The target is a YHS domain-containing protein from Thermoprotei: MAKIVARGSLICPVCKCSLQRLILLGSGKLLKISEVSRKVPLTIYNGLKYYFCCEDCRERFLKNPEYYINESKNVVVCPVCFAERDRGNAIKIEYQSLEVYTCGCPHCEEAFLNDPASFLETIEE

The starting binder is a nanobody, numbered sequentially like the target: QLQLVESGGGLVQAGGSMRLSCAASRNTYYYVMGWHRQAPGKQRELVAKIFFDLTYYADSVKGRFTISRDNTKNTVYLQMNSLKVEDTAVYYCAAYSFFYKEEYWGQGTQVTVSS

Structure prediction before any mutation:
Amino acid sequence: MAKIVARGSLICPVCKCSLQRLILLGSGKLLKISEVSRKVPLTIYNGLKYYFCCEDCRERFLKNPEYYINESKNVVVCPVCFAERDRGNAIKIEYQSLEVYTCGCPHCEEAFLNDPASFLETIEE
Amino acid sequence: QLQLVESGGGLVQAGGSMRLSCAASRNTYYYVMGWHRQAPGKQRELVAKIFFDLTYYADSVKGRFTISRDNTKNTVYLQMNSLKVEDTAVYYCAAYSFFYKEEYWGQGTQVTVSS
Repeated sequence: MAKIVARGSLICPVCKCSLQRLILLGSGKLLKISEVSRKVPLTIYNGLKYYFCCEDCRERFLKNPEYYINESKNVVVCPVCFAERDRGNAIKIEYQSLEVYTCGCPHCEEAFLNDPASFLETIEE
Repeated sequence: QLQLVESGGGLVQAGGSMRLSCAASRNTYYYVMGWHRQAPGKQRELVAKIFFDLTYYADSVKGRFTISRDNTKNTVYLQMNSLKVEDTAVYYCAAYSFFYKEEYWGQGTQVTVSS
């Protein structure tokens, strides 16, 4: 079943970084979440997929999964600029039953509101 | 610590080819690996980089240079074809890890292209 998510929202729970942002910074290419998810380390824990920036992060996660899940649960990523924020320091926007968080700067909020669909991606669950 | 050792440099005639190698002391798949070069009197410039299977080339070398890697040998290559005198420089291998916030450089290898 397809799911709609905000661009940039695939994070490494250990380093709390957007994996799309990391790939963009390292390669200069903006890949879709589905493309990034095929390149990075993965584990399944309690029926959920978790993705990592490197194998060391995956190994750290496996030693203490609940710690990293809890530590990263409030991290959100602005789909416009890819800034990672704590949820309490981001601006929530509801769009067609999806909660999207922007970094809080007026430029990013305006950009999202002017064309929300351009900042969303479809992934498979 | 990650160590990088370049090899393969030397003297080559214009129009010729040369392959540089950068051997790493451990696996670098999750590093941004790159080649930079510095000609006499000029600033060091990025030539090519590879992150996972994604590559980037400076405009001055596109179509002539190819970066590649062999993860089983922890080695990154720079295949240089159609060499020009302007390609004469010391070529450096570099590695950057976003996870460790670390940057490593090799000692450099001289490439000299004669007319």

The target site includes a largely nonpolar helical patch (Leu22, Ile23, Leu25, Gly26, Ser27), loop residues such as Leu31, Val40, Pro41, Cys53 and Cys54, and the charged Lys39, Glu55 and Asp56. All structures and binding effects here come from computer models, not measurements.

Each variant is built on and compared with the template, the best design so far.

What does F51L+L54D in CDR2 do to the starting binder, which has no reliable modelled pose? The pair is predicted to weaken binding. The variant cannot be placed reliably either, so no contacts explain the result.

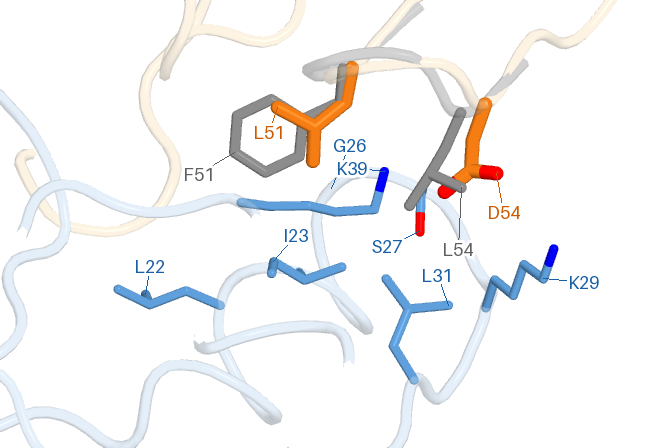
F51L+L54D near target Ile23, Gly26 and Lys39, with old side chains gray, new ones orange and target residues blue. Throughout, dashed lines are the polar contacts of just the one model drawn; a bond that most other predictions lack is treated as absent in the text.

How does D53Y+F98Y, placing tyrosines in CDR2 and CDR3, compare with the start? Predicted binding is weaker. The pose remains uncertain, and the two effects cannot be separated.

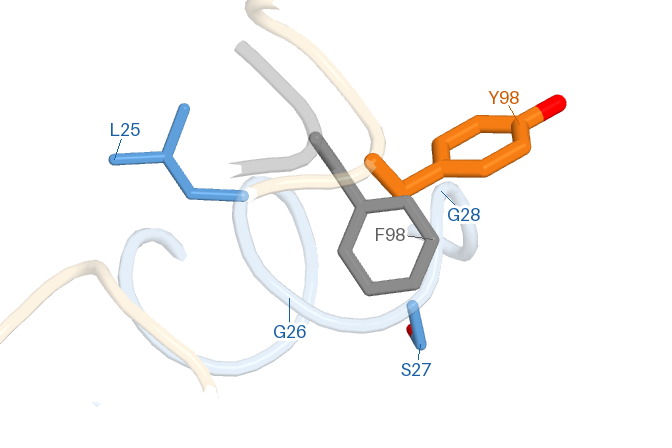
F98Y near target Leu25 and Gly26, with the old binder laid onto the new pose.

What happens when F99A trims a CDR3 ring to a methyl group? This is predicted to strengthen binding greatly, and the variant becomes the template. The binder now has a well-defined pose, with Ala99 just grazing target Cys53, Cys54 and Cys57. Phenylalanine was probably too bulky to fit there.

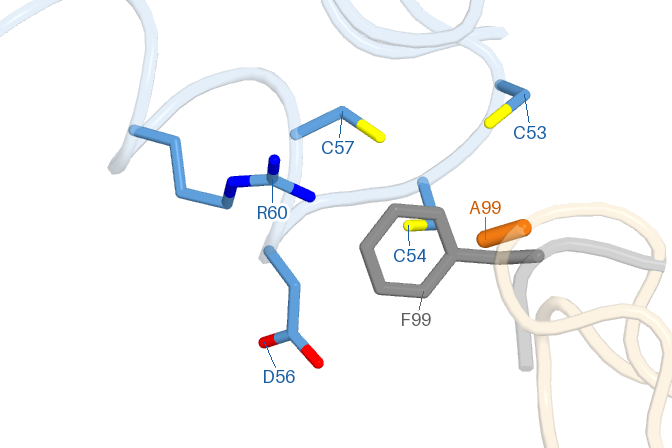
F99A beside target Cys53, Cys54 and Cys57.

Binder Leu54 in CDR2 rests against target Ser27, Leu31 and Lys39, so what does L54S do? It is predicted to weaken binding sharply, and the pose becomes uncertain. Small, polar serine probably cannot cover the nonpolar surface of Leu31 and the lysine's carbon chain.

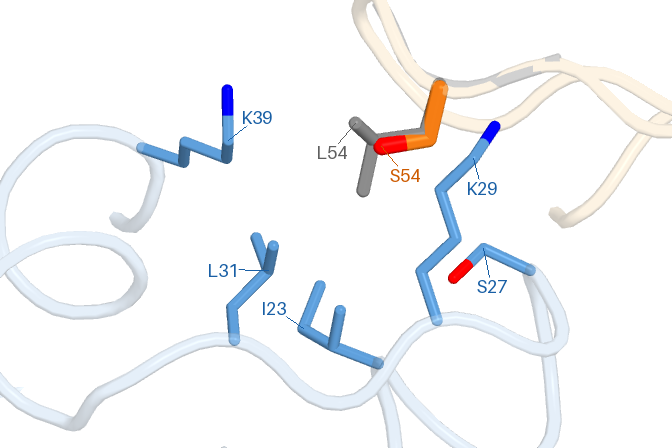
L54S laid onto the template's pose, near target Ser27, Leu31 and Lys39.

What about Y30I in CDR1, where the tyrosine lies against target Pro41, Cys54 and Glu55? Predicted binding is much weaker, with no dependable pose. Aromatic rings often stack well on proline, and branched isoleucine may lack the necessary reach and flat face.

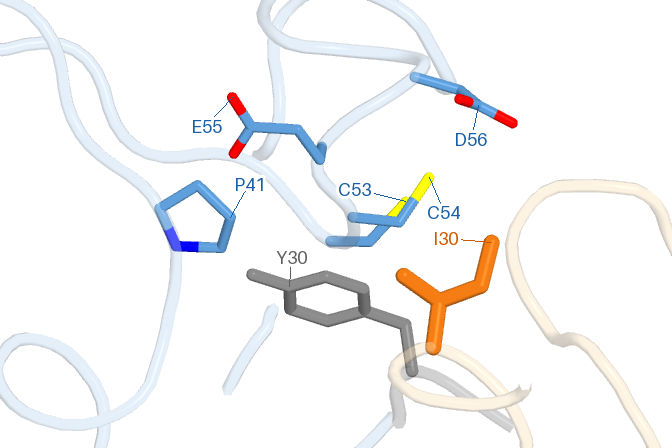
Y30I laid onto the template's pose, near target Pro41, Cys54 and Glu55.

How does Y56Q fare, replacing a CDR2 tyrosine that brushes target Ser27? Predicted binding is essentially unchanged, and the template keeps Tyr56. Glutamine sits more fully against Ser27, but this contact appears to add little.

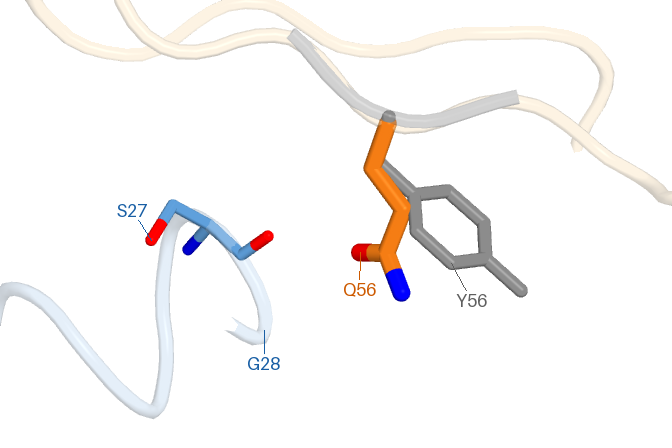
Y56Q beside target Ser27 and Gly28.

What if Y30V puts valine where the binder's ring meets target Pro41, Cys54 and Glu55? The mutation is predicted to weaken binding greatly, leaving no clear pose. As with isoleucine, being hydrophobic seems insufficient here.

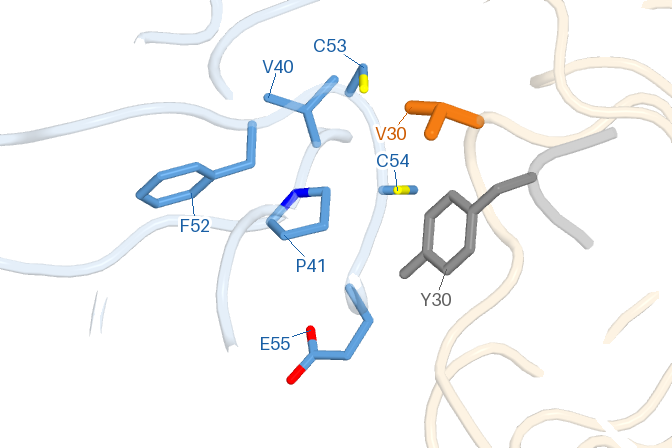
Y30V near target Pro41, Cys54 and Glu55.

In CDR2, Phe51 covers target Ile23 and Gly26, and Phe52 also touches Ile23. What follows from F51G+F52D? Modelled binding weakens steeply, and the binder can no longer be placed with confidence. Removing both rings probably uncovers the nonpolar helix face, although each mutation's share is unknown.

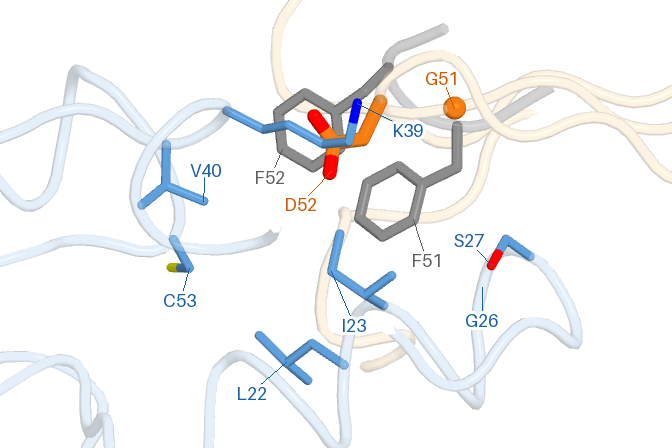
F51G+F52D laid onto the template's pose, near target Ile23, Gly26 and Lys39.

What does M33V do at a CDR1 position with no consistent target contact? It is predicted to strengthen binding and joins F99A in the template. Val33 makes no consistent contact either, but binder Phe52 now also reaches target Lys39 and Val40. The effect is probably indirect, perhaps through a shift in how the loops sit.

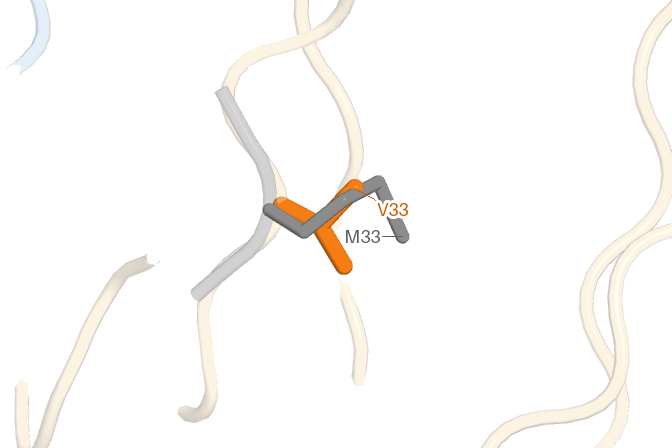
M33V, with no target residue close enough to be drawn.

Binder Phe52 now touches target Ile23, Lys39 and Val40, while its neighbour Asp53 forms a salt bridge with Lys39. How does F52Y+D53A compare? It is predicted to weaken binding. Tyr52 keeps the ring's contacts and adds a hydrogen bond to the backbone of target Cys53, but Ala53 loses the salt bridge. That loss may outweigh the new bond, though neither mutation is tested alone.

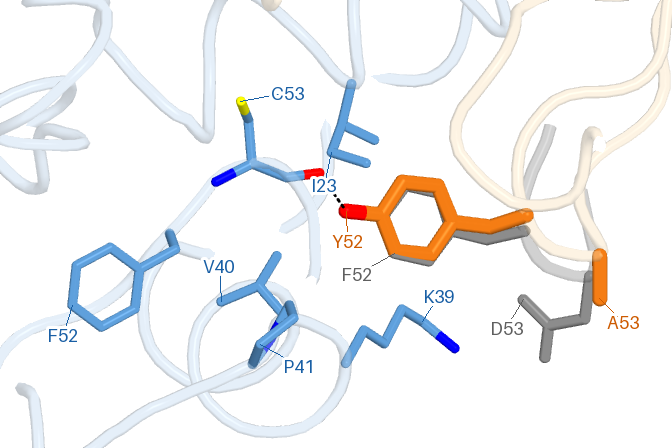
F52Y+D53A near target Ile23, Lys39, Val40 and Cys53.

What is the effect of F51D, which replaces the ring over target Ile23 and Gly26 with aspartate? Binding is predicted to weaken greatly, and no reliable pose emerges. A carboxylate is costly to bury and probably suits this nonpolar patch poorly.

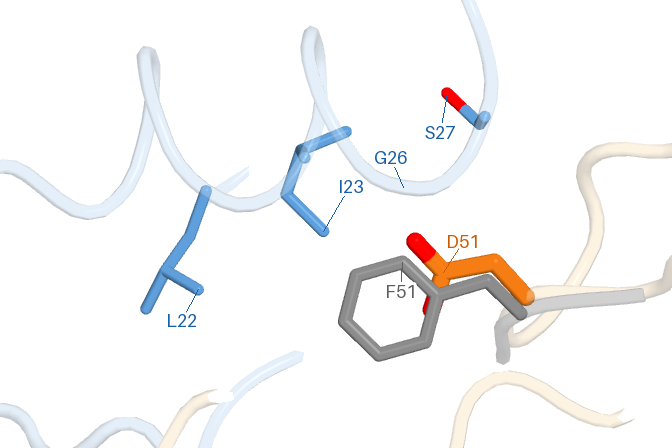
F51D laid onto the template's pose, near target Ile23 and Gly26.

Phe98 in CDR3 lies across target Leu22, Leu25 and Gly26, so what comes of F98V? Predicted binding stays about level, and the template retains Phe98. Valine still meets both leucines, suggesting that a smaller nonpolar group can serve. Nearby, binder Ala99 settles against target Cys53, and binder Tyr100 trades its hydrogen bond and packing with target Asp56 for contact with Cys57.

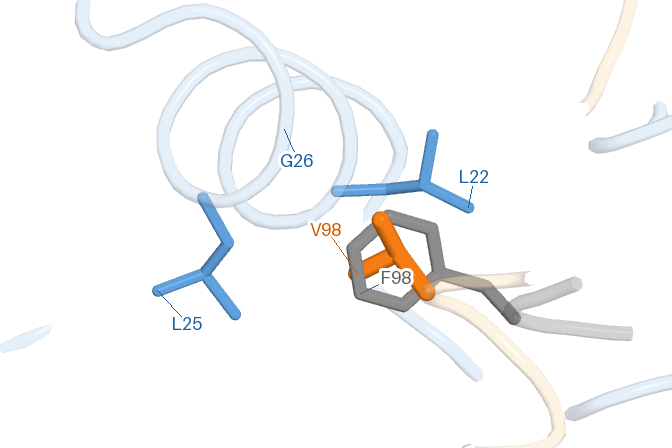
F98V beside target Leu22, Leu25 and Gly26.

How does Y30I+L54Q fare when, in this template, Tyr30 touches target Pro41, Cys54 and Glu55, and Leu54 touches target Ser27? The combination is predicted to weaken binding severely, with an unresolved pose. Y30I alone had a similar effect on an earlier template, so this says little about glutamine.

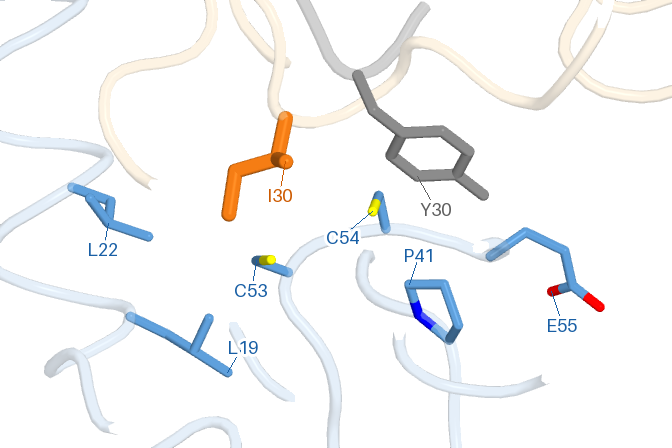
Y30I near target Pro41, Cys54 and Glu55.

What about D53N+F98L, which alters both the salt-bridge partner of target Lys39 and the ring on target Leu22, Leu25 and Gly26? Predicted binding is far weaker, and the pose is uncertain. Since valine is tolerated at binder position 98, losing the charge of Asp53 is the likelier cause, but the pair does not prove it.

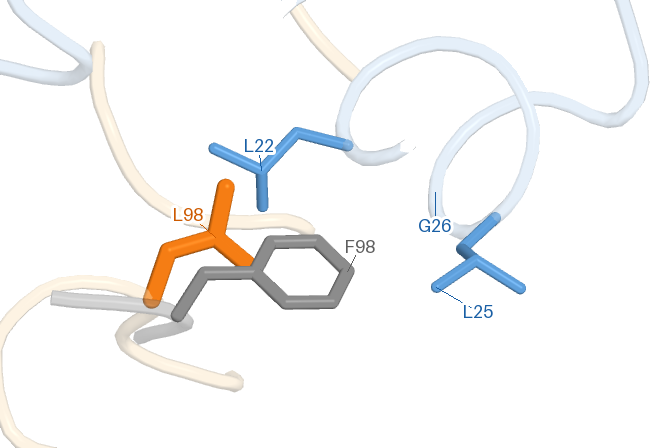
F98L laid onto the template's pose, near target Leu22, Leu25 and Gly26.

What happens when F51M swaps the ring on target Ile23 and Gly26 for a flexible nonpolar chain? This is predicted to weaken binding greatly. Methionine touches the same two residues, but CDR3 shifts: Phe98 leaves target Leu22, Ala99 meets target Cys15 and Leu22, and Tyr100 moves from target Asp56 to Cys57. The contacts do not clearly explain so large a loss. A rigid, flat ring may fit best over the backbone that glycine leaves exposed.

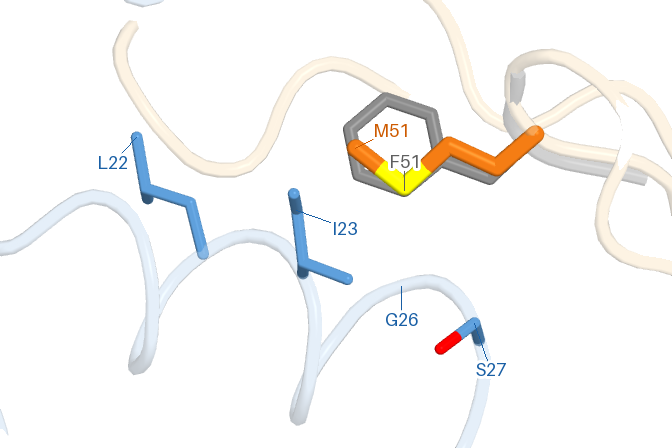
F51M beside target Leu22, Ile23 and Gly26.

Binder Phe52 contacts target Ile23, Lys39 and Val40, and Tyr100 in CDR3 leans on and hydrogen-bonds to target Asp56. What does F52I+Y100R do? The pair is predicted to strengthen binding, and both mutations enter the template. Arg100 forms a salt bridge with Asp56, Ile52 keeps only the Lys39 contact, and binder Leu54 gains contact with target Ile23. The new charge pair is a plausible reason, but repacking in CDR2 may also contribute.

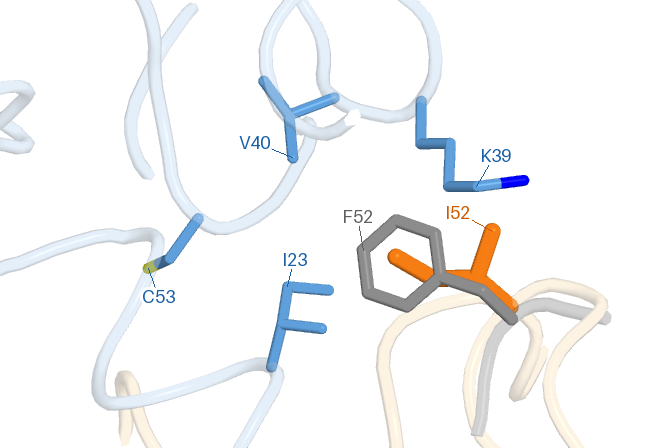
F52I near target Ile23, Lys39 and Val40.

How does Y30H+F98N compare, replacing one ring on target Pro41, Cys54 and Glu55 and another on Leu22, Leu25 and Gly26? Modelled binding is much weaker. His30 keeps all three of tyrosine's partners, whereas Asn98 holds only Leu25. Binder Ala99 picks up target Leu22, and binder Leu54 loses target Ile23. A polar amide probably suits the leucine patch poorly, though histidine may share the cost.

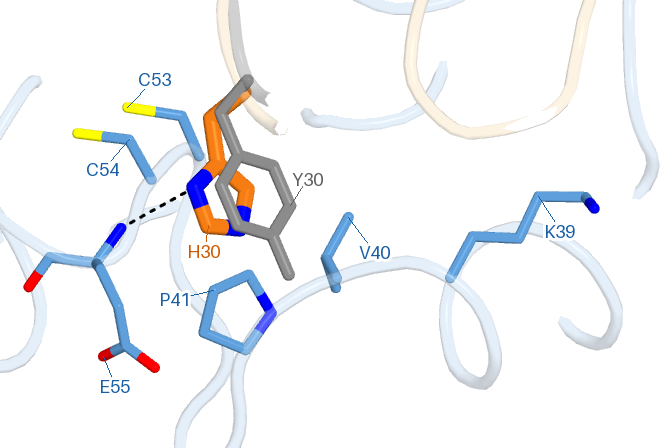
Y30H near target Pro41, Cys54 and Glu55.

What does L54D do, with the binder's leucine now lying among target Ile23, Ser27, Leu31 and Lys39? It is predicted to weaken binding sharply, leaving no trustworthy pose. Together with the serine result, this suggests that the position needs nonpolar bulk despite the nearby positive charge.

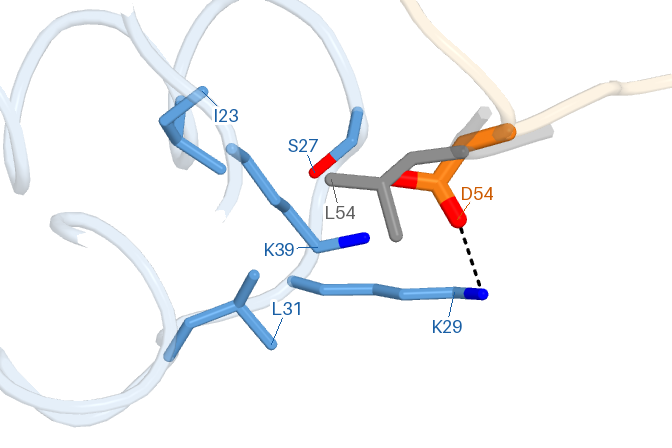
L54D near target Ile23, Ser27, Leu31 and Lys39.

The best design overall carries M33V+F52I+F99A+Y100R and is predicted to bind far more strongly than the start: QLQLVESGGGLVQAGGSMRLSCAASRNTYYYVVGWHRQAPGKQRELVAKIFIDLTYYADSVKGRFTISRDNTKNTVYLQMNSLKVEDTAVYYCAAYSFARKEEYWGQGTQVTVSS

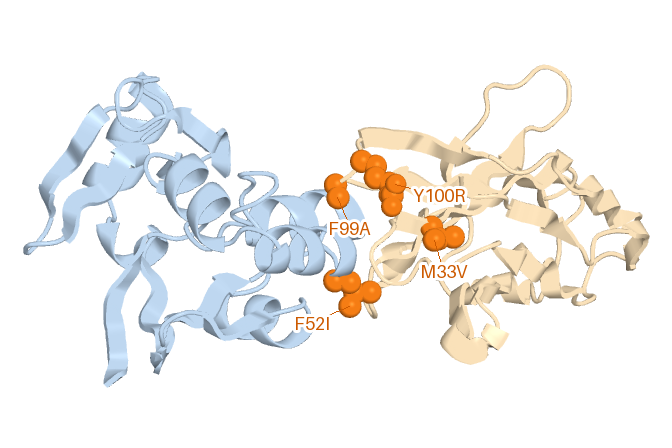
The final complex, with the target pale blue, the binder pale orange and side chains that differ from the start as orange spheres.

Against this target, the predictions favor nonpolar packing flanked by charge pairs. Three binder positions stand out: an aromatic Tyr30 against target Pro41, an aromatic Phe51 over target Ile23 and Gly26, and a nonpolar Leu54 beside target Ile23 and Leu31. Binder position 98 accepts phenylalanine or valine against target Leu22 and Leu25. A small residue is favored at 99, and valine at 33 seems to help indirectly.

Around this core, the favored design pairs binder Asp53 with target Lys39, and binder Arg26 and Arg100 with target Asp56, although no variant isolates these salt bridges. Binder Lys49 hydrogen-bonds to the backbone of target Leu25 and Gly26, and binder Thr55 makes a backbone hydrogen bond with target Lys29, but neither position is varied. The predictions argue against a bulky ring at 99, branched aliphatic residues at 30, giving up the ring at 51, small polar or acidic residues at 54 and, less certainly, losing the negative charge at 53.